Mutating a nanobody against an RNase H family protein from Clostridium scindens

The starting design was a 119-residue nanobody that sat on an RNase H family protein from Clostridium scindens, mainly through CDR1 and CDR3. All structures and binding effects here are model predictions, not experimental findings.

Target: MYEIHIFTSVDSANTRKSKKTYQYRLTWKKEVREGTGEIEGTLHEATLQALVEAMRRINQSCKIHIHSGDRYVLNMIDSQLDRWAGNGFRTAKGEPVQSKGLWEELWRLAKGQLIITEKGE

Starting nanobody: QVKLEESGGGLVQAGRSLRLSCAASEHSPWSFDTGWFRQAPGKERESVAVIKPRGGDISYADSVKGRFTISRDNAKKTLYLQMNSLKPEDTAVYYCAASDHIFEPFDSWGQGTQVTVSS

Folding the sequences together gives this model.
Amino acid sequence: MYEIHIFTSVDSANTRKSKKTYQYRLTWKKEVREGTGEIEGTLHEATLQALVEAMRRINQSCKIHIHSGDRYVLNMIDSQLDRWAGNGFRTAKGEPVQSKGLWEELWRLAKGQLIITEKGE
Amino acid sequence: QVKLEESGGGLVQAGRSLRLSCAASEHSPWSFDTGWFRQAPGKERESVAVIKPRGGDISYADSVKGRFTISRDNAKKTLYLQMNSLKPEDTAVYYCAASDHIFEPFDSWGQGTQVTVSS
């Protein structure tokens, strides 16, 4: 099984919507690929956009270690993503989850992948 | 990079079948994603069928589901597209594409083969 790592970063910890620059790095053994982009969005939307763009470049079933300083996104991947996919990406009140489109795309890209969030120590 | 060559295109009547072949030159095209794409006149290139290396998971464009079948022959290093019940809307240049690196999807392309479906 291929074992790869994704690292994301965003140029600002500001959670409010604003222009954000995000980056990602994909590694497999000594191979490295990087990407960057800009989004008008929250910190979490920028992190999700980076993850989505990184995941789109993977064309094999992998064990994927996700490294990010955005603990909220990592926690939601671990605790909520499967549940949201099962309920149409809605909150307990029945409203669409924030950034539903990005979460849906991440779910689609994660199919057939083994995802491990790396929250550090 | 893997070198790819398509064959089997041509002019066929609607309702008939055609099989496209894609020969790989150096090594198995199956280590990463491979597939068939098409580009009709005045339109953007679109995915037709993709076969994944893990267990051969296959995805099809909605417009071709049930009519087209992607398959591969590992020994011959060949990818196939069986196109049944052809429609004029299937008229396009068909391309074989492969991925030559885990992080570089569809970075190798053939030159394309014309398929023309007359009514």

Numbering is sequential along each chain, with no antibody scheme. In CDR3, I102 and F103 lay on a largely hydrophobic target patch including Y2, I4, L26 and W28. Binder H101 hydrogen-bonded to target E31 and R33, while binder E104 formed salt bridges with target R33 and R57. The target loop carrying N59 and Q60 met all three CDRs.

Round 1. The T34V+H101T+P105E+D107N mutations compromised predicted affinity for the target. Binder H101 had supplied two side-chain hydrogen bonds, and P105 had rested against target R57 and N59. The mutant had no reliable pose to show what replaced these contacts, and the starting design was kept.

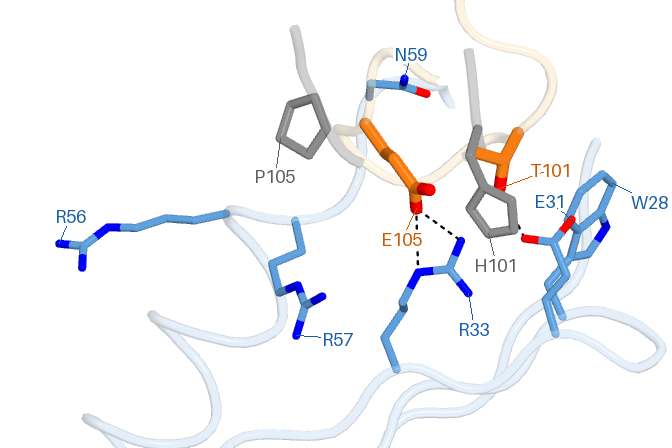
H101T and P105E near target E31, R33, R57 and N59, with old side chains gray, new ones orange and target residues blue. Dashes in these pictures mark polar contacts in a single prediction; only those that persist from model to model count as bonds in the text.

Round 2. With F32I+R54H+S99H in place, predicted binding fell sharply. Of the three, only F32 had made substantial contact, against target Y2, N59 and Q60. Losing its ring is a plausible cause, but the mutant could not be placed with confidence.

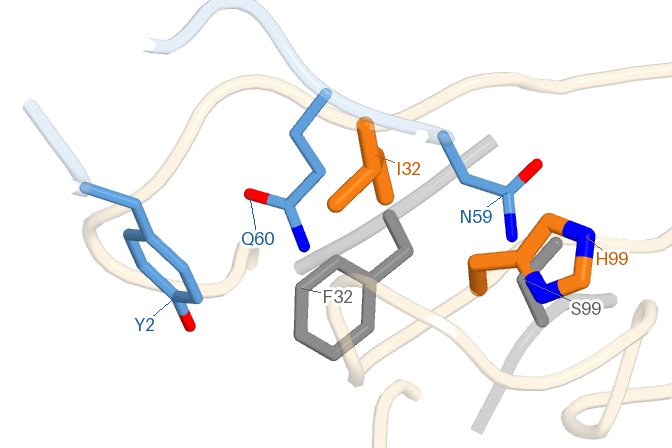
F32I and S99H beside target Y2, N59 and Q60.

Round 3. Predicted binding after D33L+R54S improved, making this the best design so far. Like the aspartate, binder L33 lay against target N59 and shared a backbone hydrogen bond with it, while position 54 stayed peripheral. Nearby packing shifted, with binder K52 reaching target Q60 and binder I102 leaving it. Leucine may be cheaper to bury than a charged group, though neither mutation was tested alone.

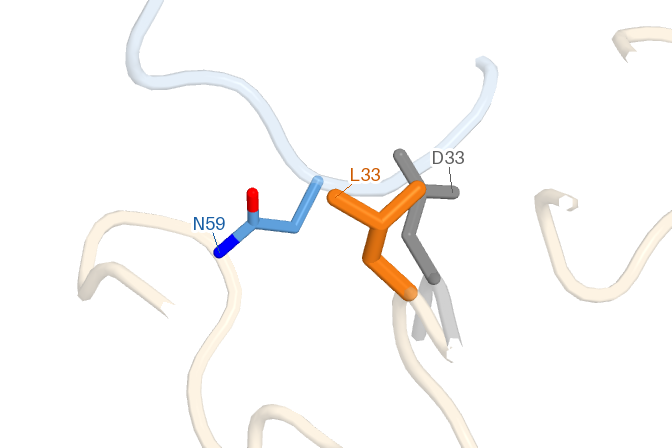
D33L next to target N59.

Round 4. Against the target, K52R+I102V made for a far worse predicted binder than the round 3 design. Binder K52 had touched target N59 and Q60, and binder I102 had covered target Y2 and W28. Both changes were conservative, yet no dependable pose emerged to explain the drop.

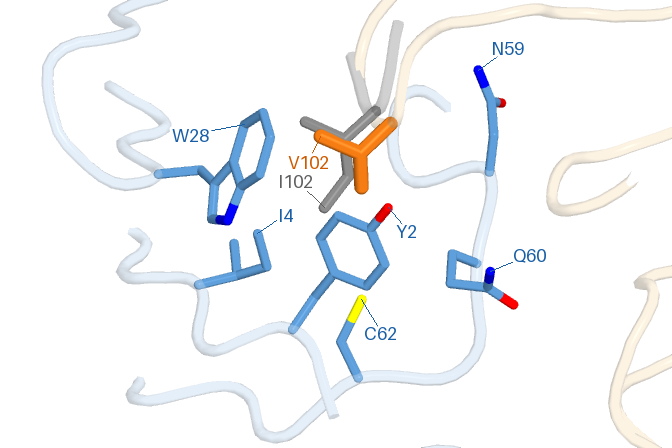
I102V among target Y2, I4, W28 and C62.

Round 5. Once the binder underwent H101T+I102V+E104N+P105D, its complex was predicted to form more readily, and it became the best design so far. T101 gave up histidine's hydrogen bonds to target E31 and R33 but met target W28. V102 kept target Y2 and W28 and added I4 and C62. N104 bonded to the backbone of target R56 and R57, while D105 took over the salt bridge to target R33 and added one to R57. H101T and I102V had both appeared in losing sets, so their effect probably depended on their neighbours.

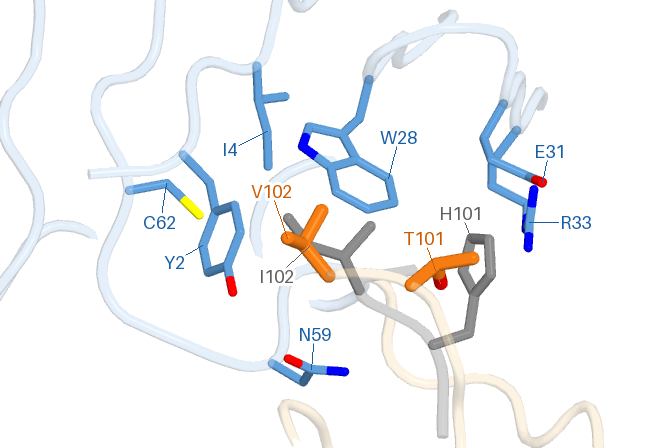
I102V and H101T with target Y2, I4, W28, E31 and C62.

Round 6. According to the structural model, L33P+F103I greatly decreased binding, leaving no trustworthy pose. Binder L33 had leaned on target N59, and F103 had spanned target L26, W28, E31 and R33. Proline restricts the backbone and isoleucine lacks a flat ring, so either could have been responsible.

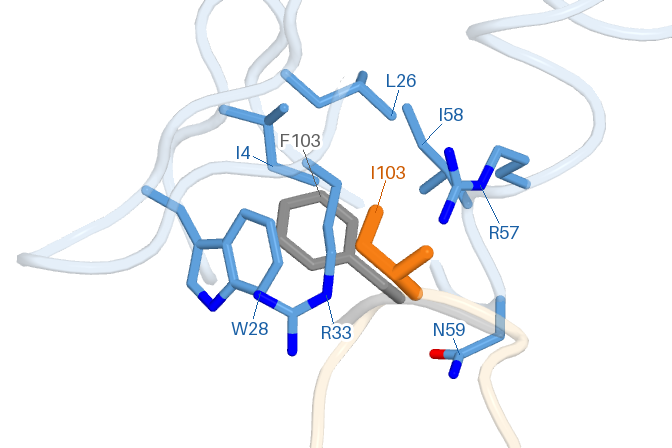
F103I amid target I4, L26, W28 and R33.

Round 7. The K52R+D100S mutations left predicted affinity about the same and were not carried forward. R52 added a hydrogen bond to the backbone of target N59, while position 100 still only grazed target W28. Binder D105 lost its salt bridge to target R57, perhaps cancelling the gain.

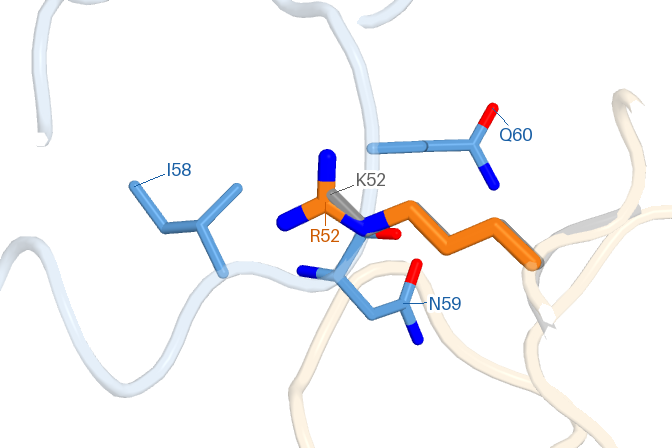
K52R beside target I58, N59 and Q60.

Round 8. With L33D+S99A+V102I+N104E in place, modelled binding dropped steeply. Three of these restored starting residues, and the pose became uncertain. N104 had bonded to the backbone of target R56, and a glutamate there, which cannot donate that side-chain bond, may also have repelled binder D105.

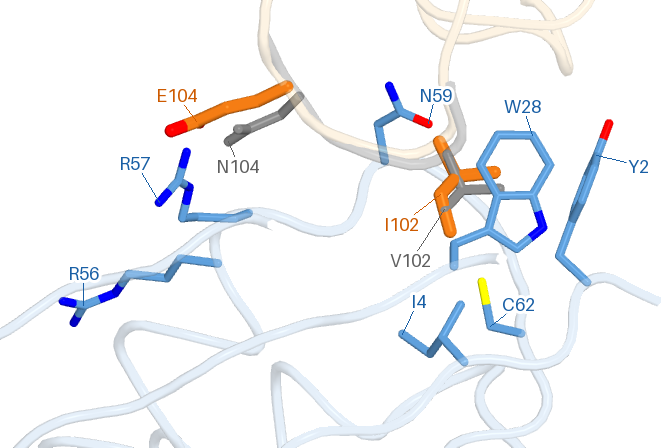
V102I and N104E with target Y2, W28, R56 and R57.

Round 9. Computed binding after S99H+D100N+T101K+D107T was reduced. H99 and N100 gained hydrogen bonds to target N59 and E31, respectively. However, K101 lost threonine's contact with target E31, and binder F32 came away from target Y2, W28 and Q60. The new polar bonds apparently did not repay the lost packing.

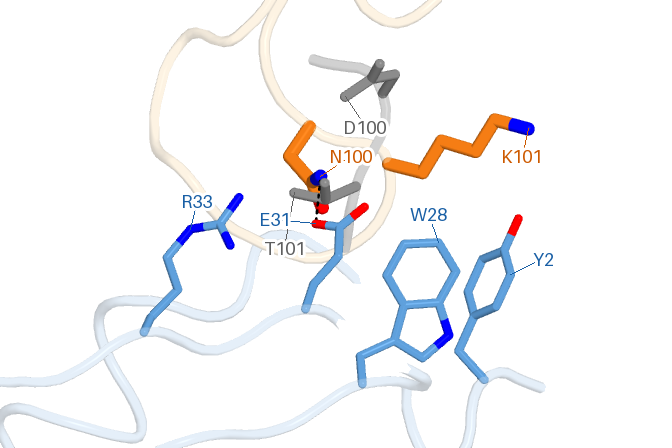
T101K and D100N near target Y2, W28, E31 and R33.

Round 10. Against the target, F32L+L33F+N104S+D107N gave a much poorer binder in the prediction. L32 held none of phenylalanine's contacts, and the shorter S104 lost the bond to the backbone of target R56, although F33 still met target N59. The salt bridge from binder D105 to target R57 also went, so several losses may have added up.

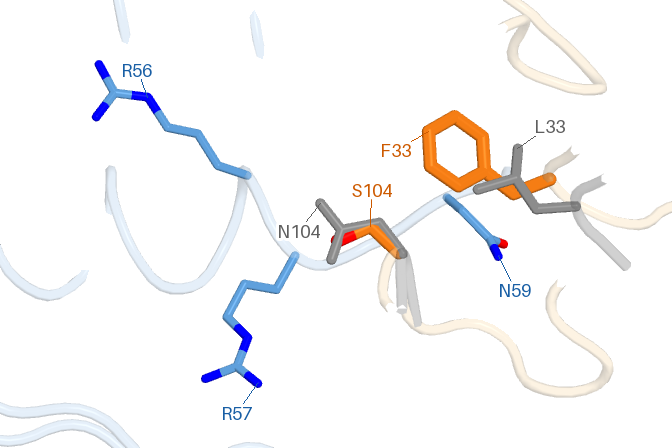
N104S and L33F alongside target R56, R57 and N59.

Round 11. When the binder took on F32G+L33N, its complex was expected to form far less readily. N33 still lay against target N59, but G32 had no side chain to cover target Y2, W28 and Q60. That bare surface, along with glycine's flexibility, is a likely explanation.

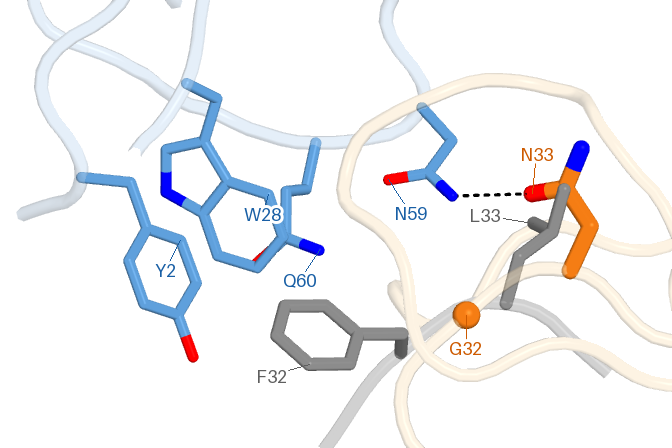
F32G and L33N facing target Y2, W28, N59 and Q60.

Round 12. In the structural model, F32M+T101D+N104Q severely weakened binding, and no pose was convincing. T101 had sat against target E31, so aspartate may have brought like charges together. The binder also lost the F32 ring and lengthened the side chain that had reached the backbone of target R56.

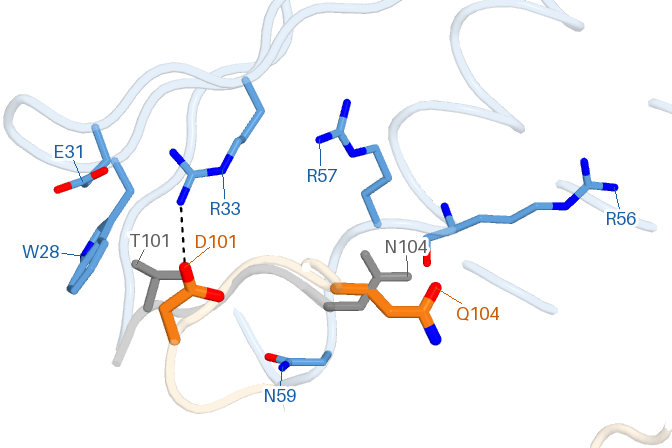
N104Q and T101D with target W28, E31, R56 and R57.

Round 13. The S99T+F103W mutations lowered predicted affinity. W103 kept phenylalanine's contacts and added target I4 and T27, while position 99 still only brushed target N59. The contacts do not explain this loss, but touching more residues was evidently not enough.

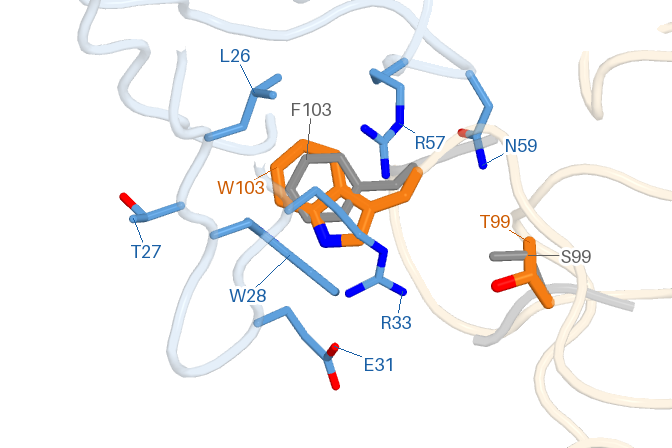
F103W and S99T near target L26, T27, W28 and N59.

Round 14. With S31Q+F32W+L33T in place, predicted binding fell a long way. Q31 lost the backbone hydrogen bond to target Q60, and W32 kept target Y2 and W28 but not Q60. T33 gained a hydrogen bond to target N59 as binder K52 left it. Together these suggest a poorer fit around the target loop.

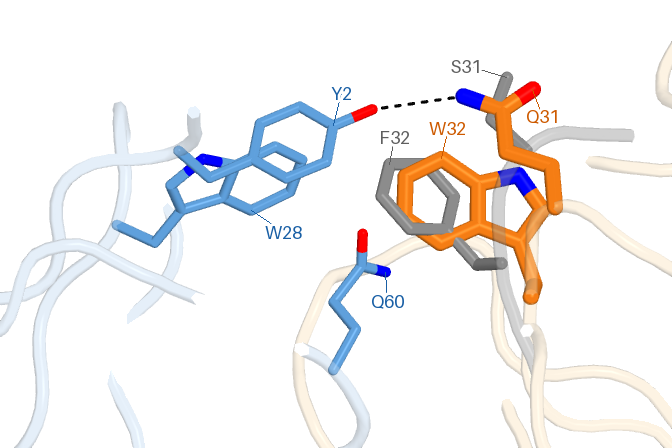
F32W and S31Q beside target Y2, W28 and Q60.

Round 15. Modelled binding after K52R+F103Y+D107L improved, and this replaced the round 5 design as the best design so far. Y103 preserved phenylalanine's packing and added hydrogen bonds to the backbone of target W28 and E31, a good use of tyrosine's hydroxyl. Binder R52 and S99 both bonded to target N59, while L107 stayed marginal. Binder F32 lost target Q60, and binder D105 lost target R57. Since K52R had been part of a neutral pair, F103Y is a plausible contributor, though it was never isolated.

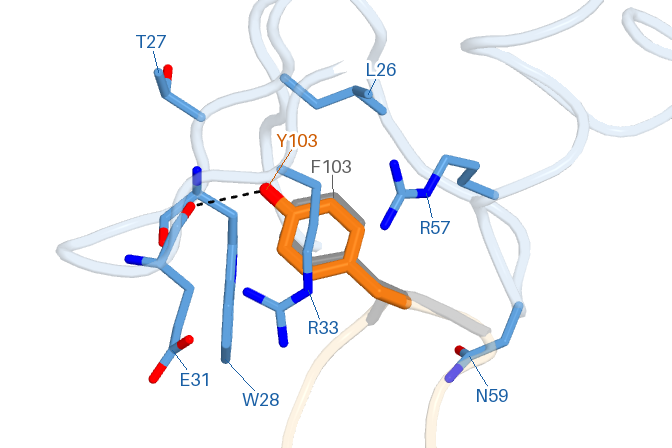
F103Y among target L26, W28, E31 and R33.

Round 16. Against the target, L33A+D105N made for a far weaker predicted binder, which adopted a different pose. L33 had rested on target N59 and D105 had paired with target R33, but neither replacement held a steady contact. Removing bulk and charge together may have released two anchors.

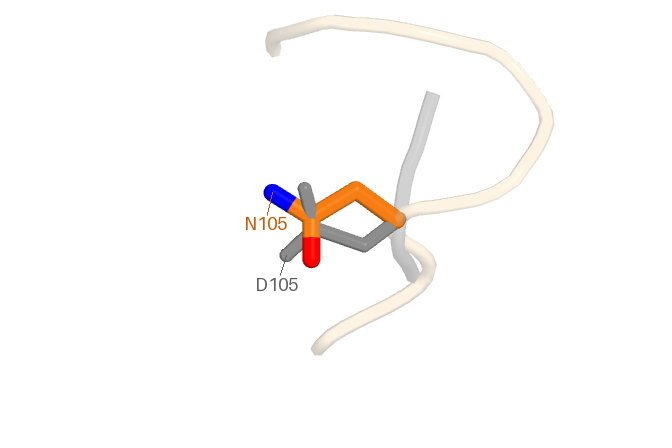
D105N, with the old binder laid onto the new pose and no target residue close enough to draw.

The best design overall came from round 15 and was predicted to bind far better than the start, with moderate confidence in its interface. It carried D33L+K52R+R54S+H101T+I102V+F103Y+E104N+P105D+D107L.

Final nanobody: QVKLEESGGGLVQAGRSLRLSCAASEHSPWSFLTGWFRQAPGKERESVAVIRPSGGDISYADSVKGRFTISRDNAKKTLYLQMNSLKPEDTAVYYCAASDTVYNDFLSWGQGTQVTVSS

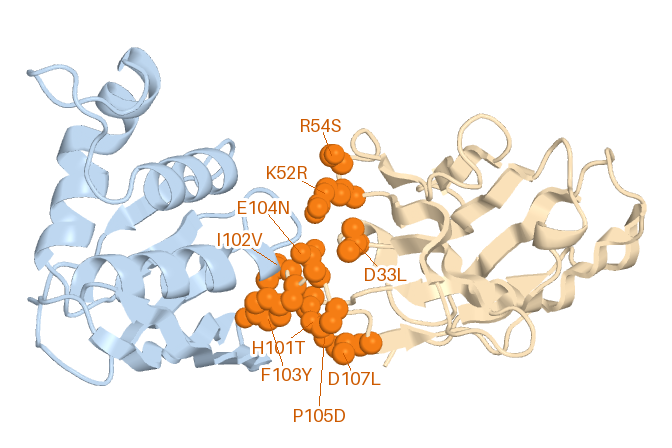
The whole final complex, with the target pale blue, the binder pale orange and side chains that differ from the start as orange spheres.

Because mutations always came in groups, the preferences at single positions are inferences. The predictions favored covering the target patch around Y2, I4, L26 and W28 with phenylalanine at binder position 32, compact threonine and valine at 101 and 102, and tyrosine at 103, which could both pack and bond to backbone. Around target N59, they favored binder leucine at 33 and hydrogen bonds from R52, S99 and the CDR3 backbone. Near the target's arginines, they favored a neutral asparagine at binder 104 to engage the backbone, with aspartate at 105 to pair with target R33.

The predictions disfavored every set that replaced binder F32 or L33, as well as those that put a charge at 101, put isoleucine or tryptophan at 103, or removed the charge at 105. Extra hydrogen bonds accompanied a gain only when the central hydrophobic packing stayed in place.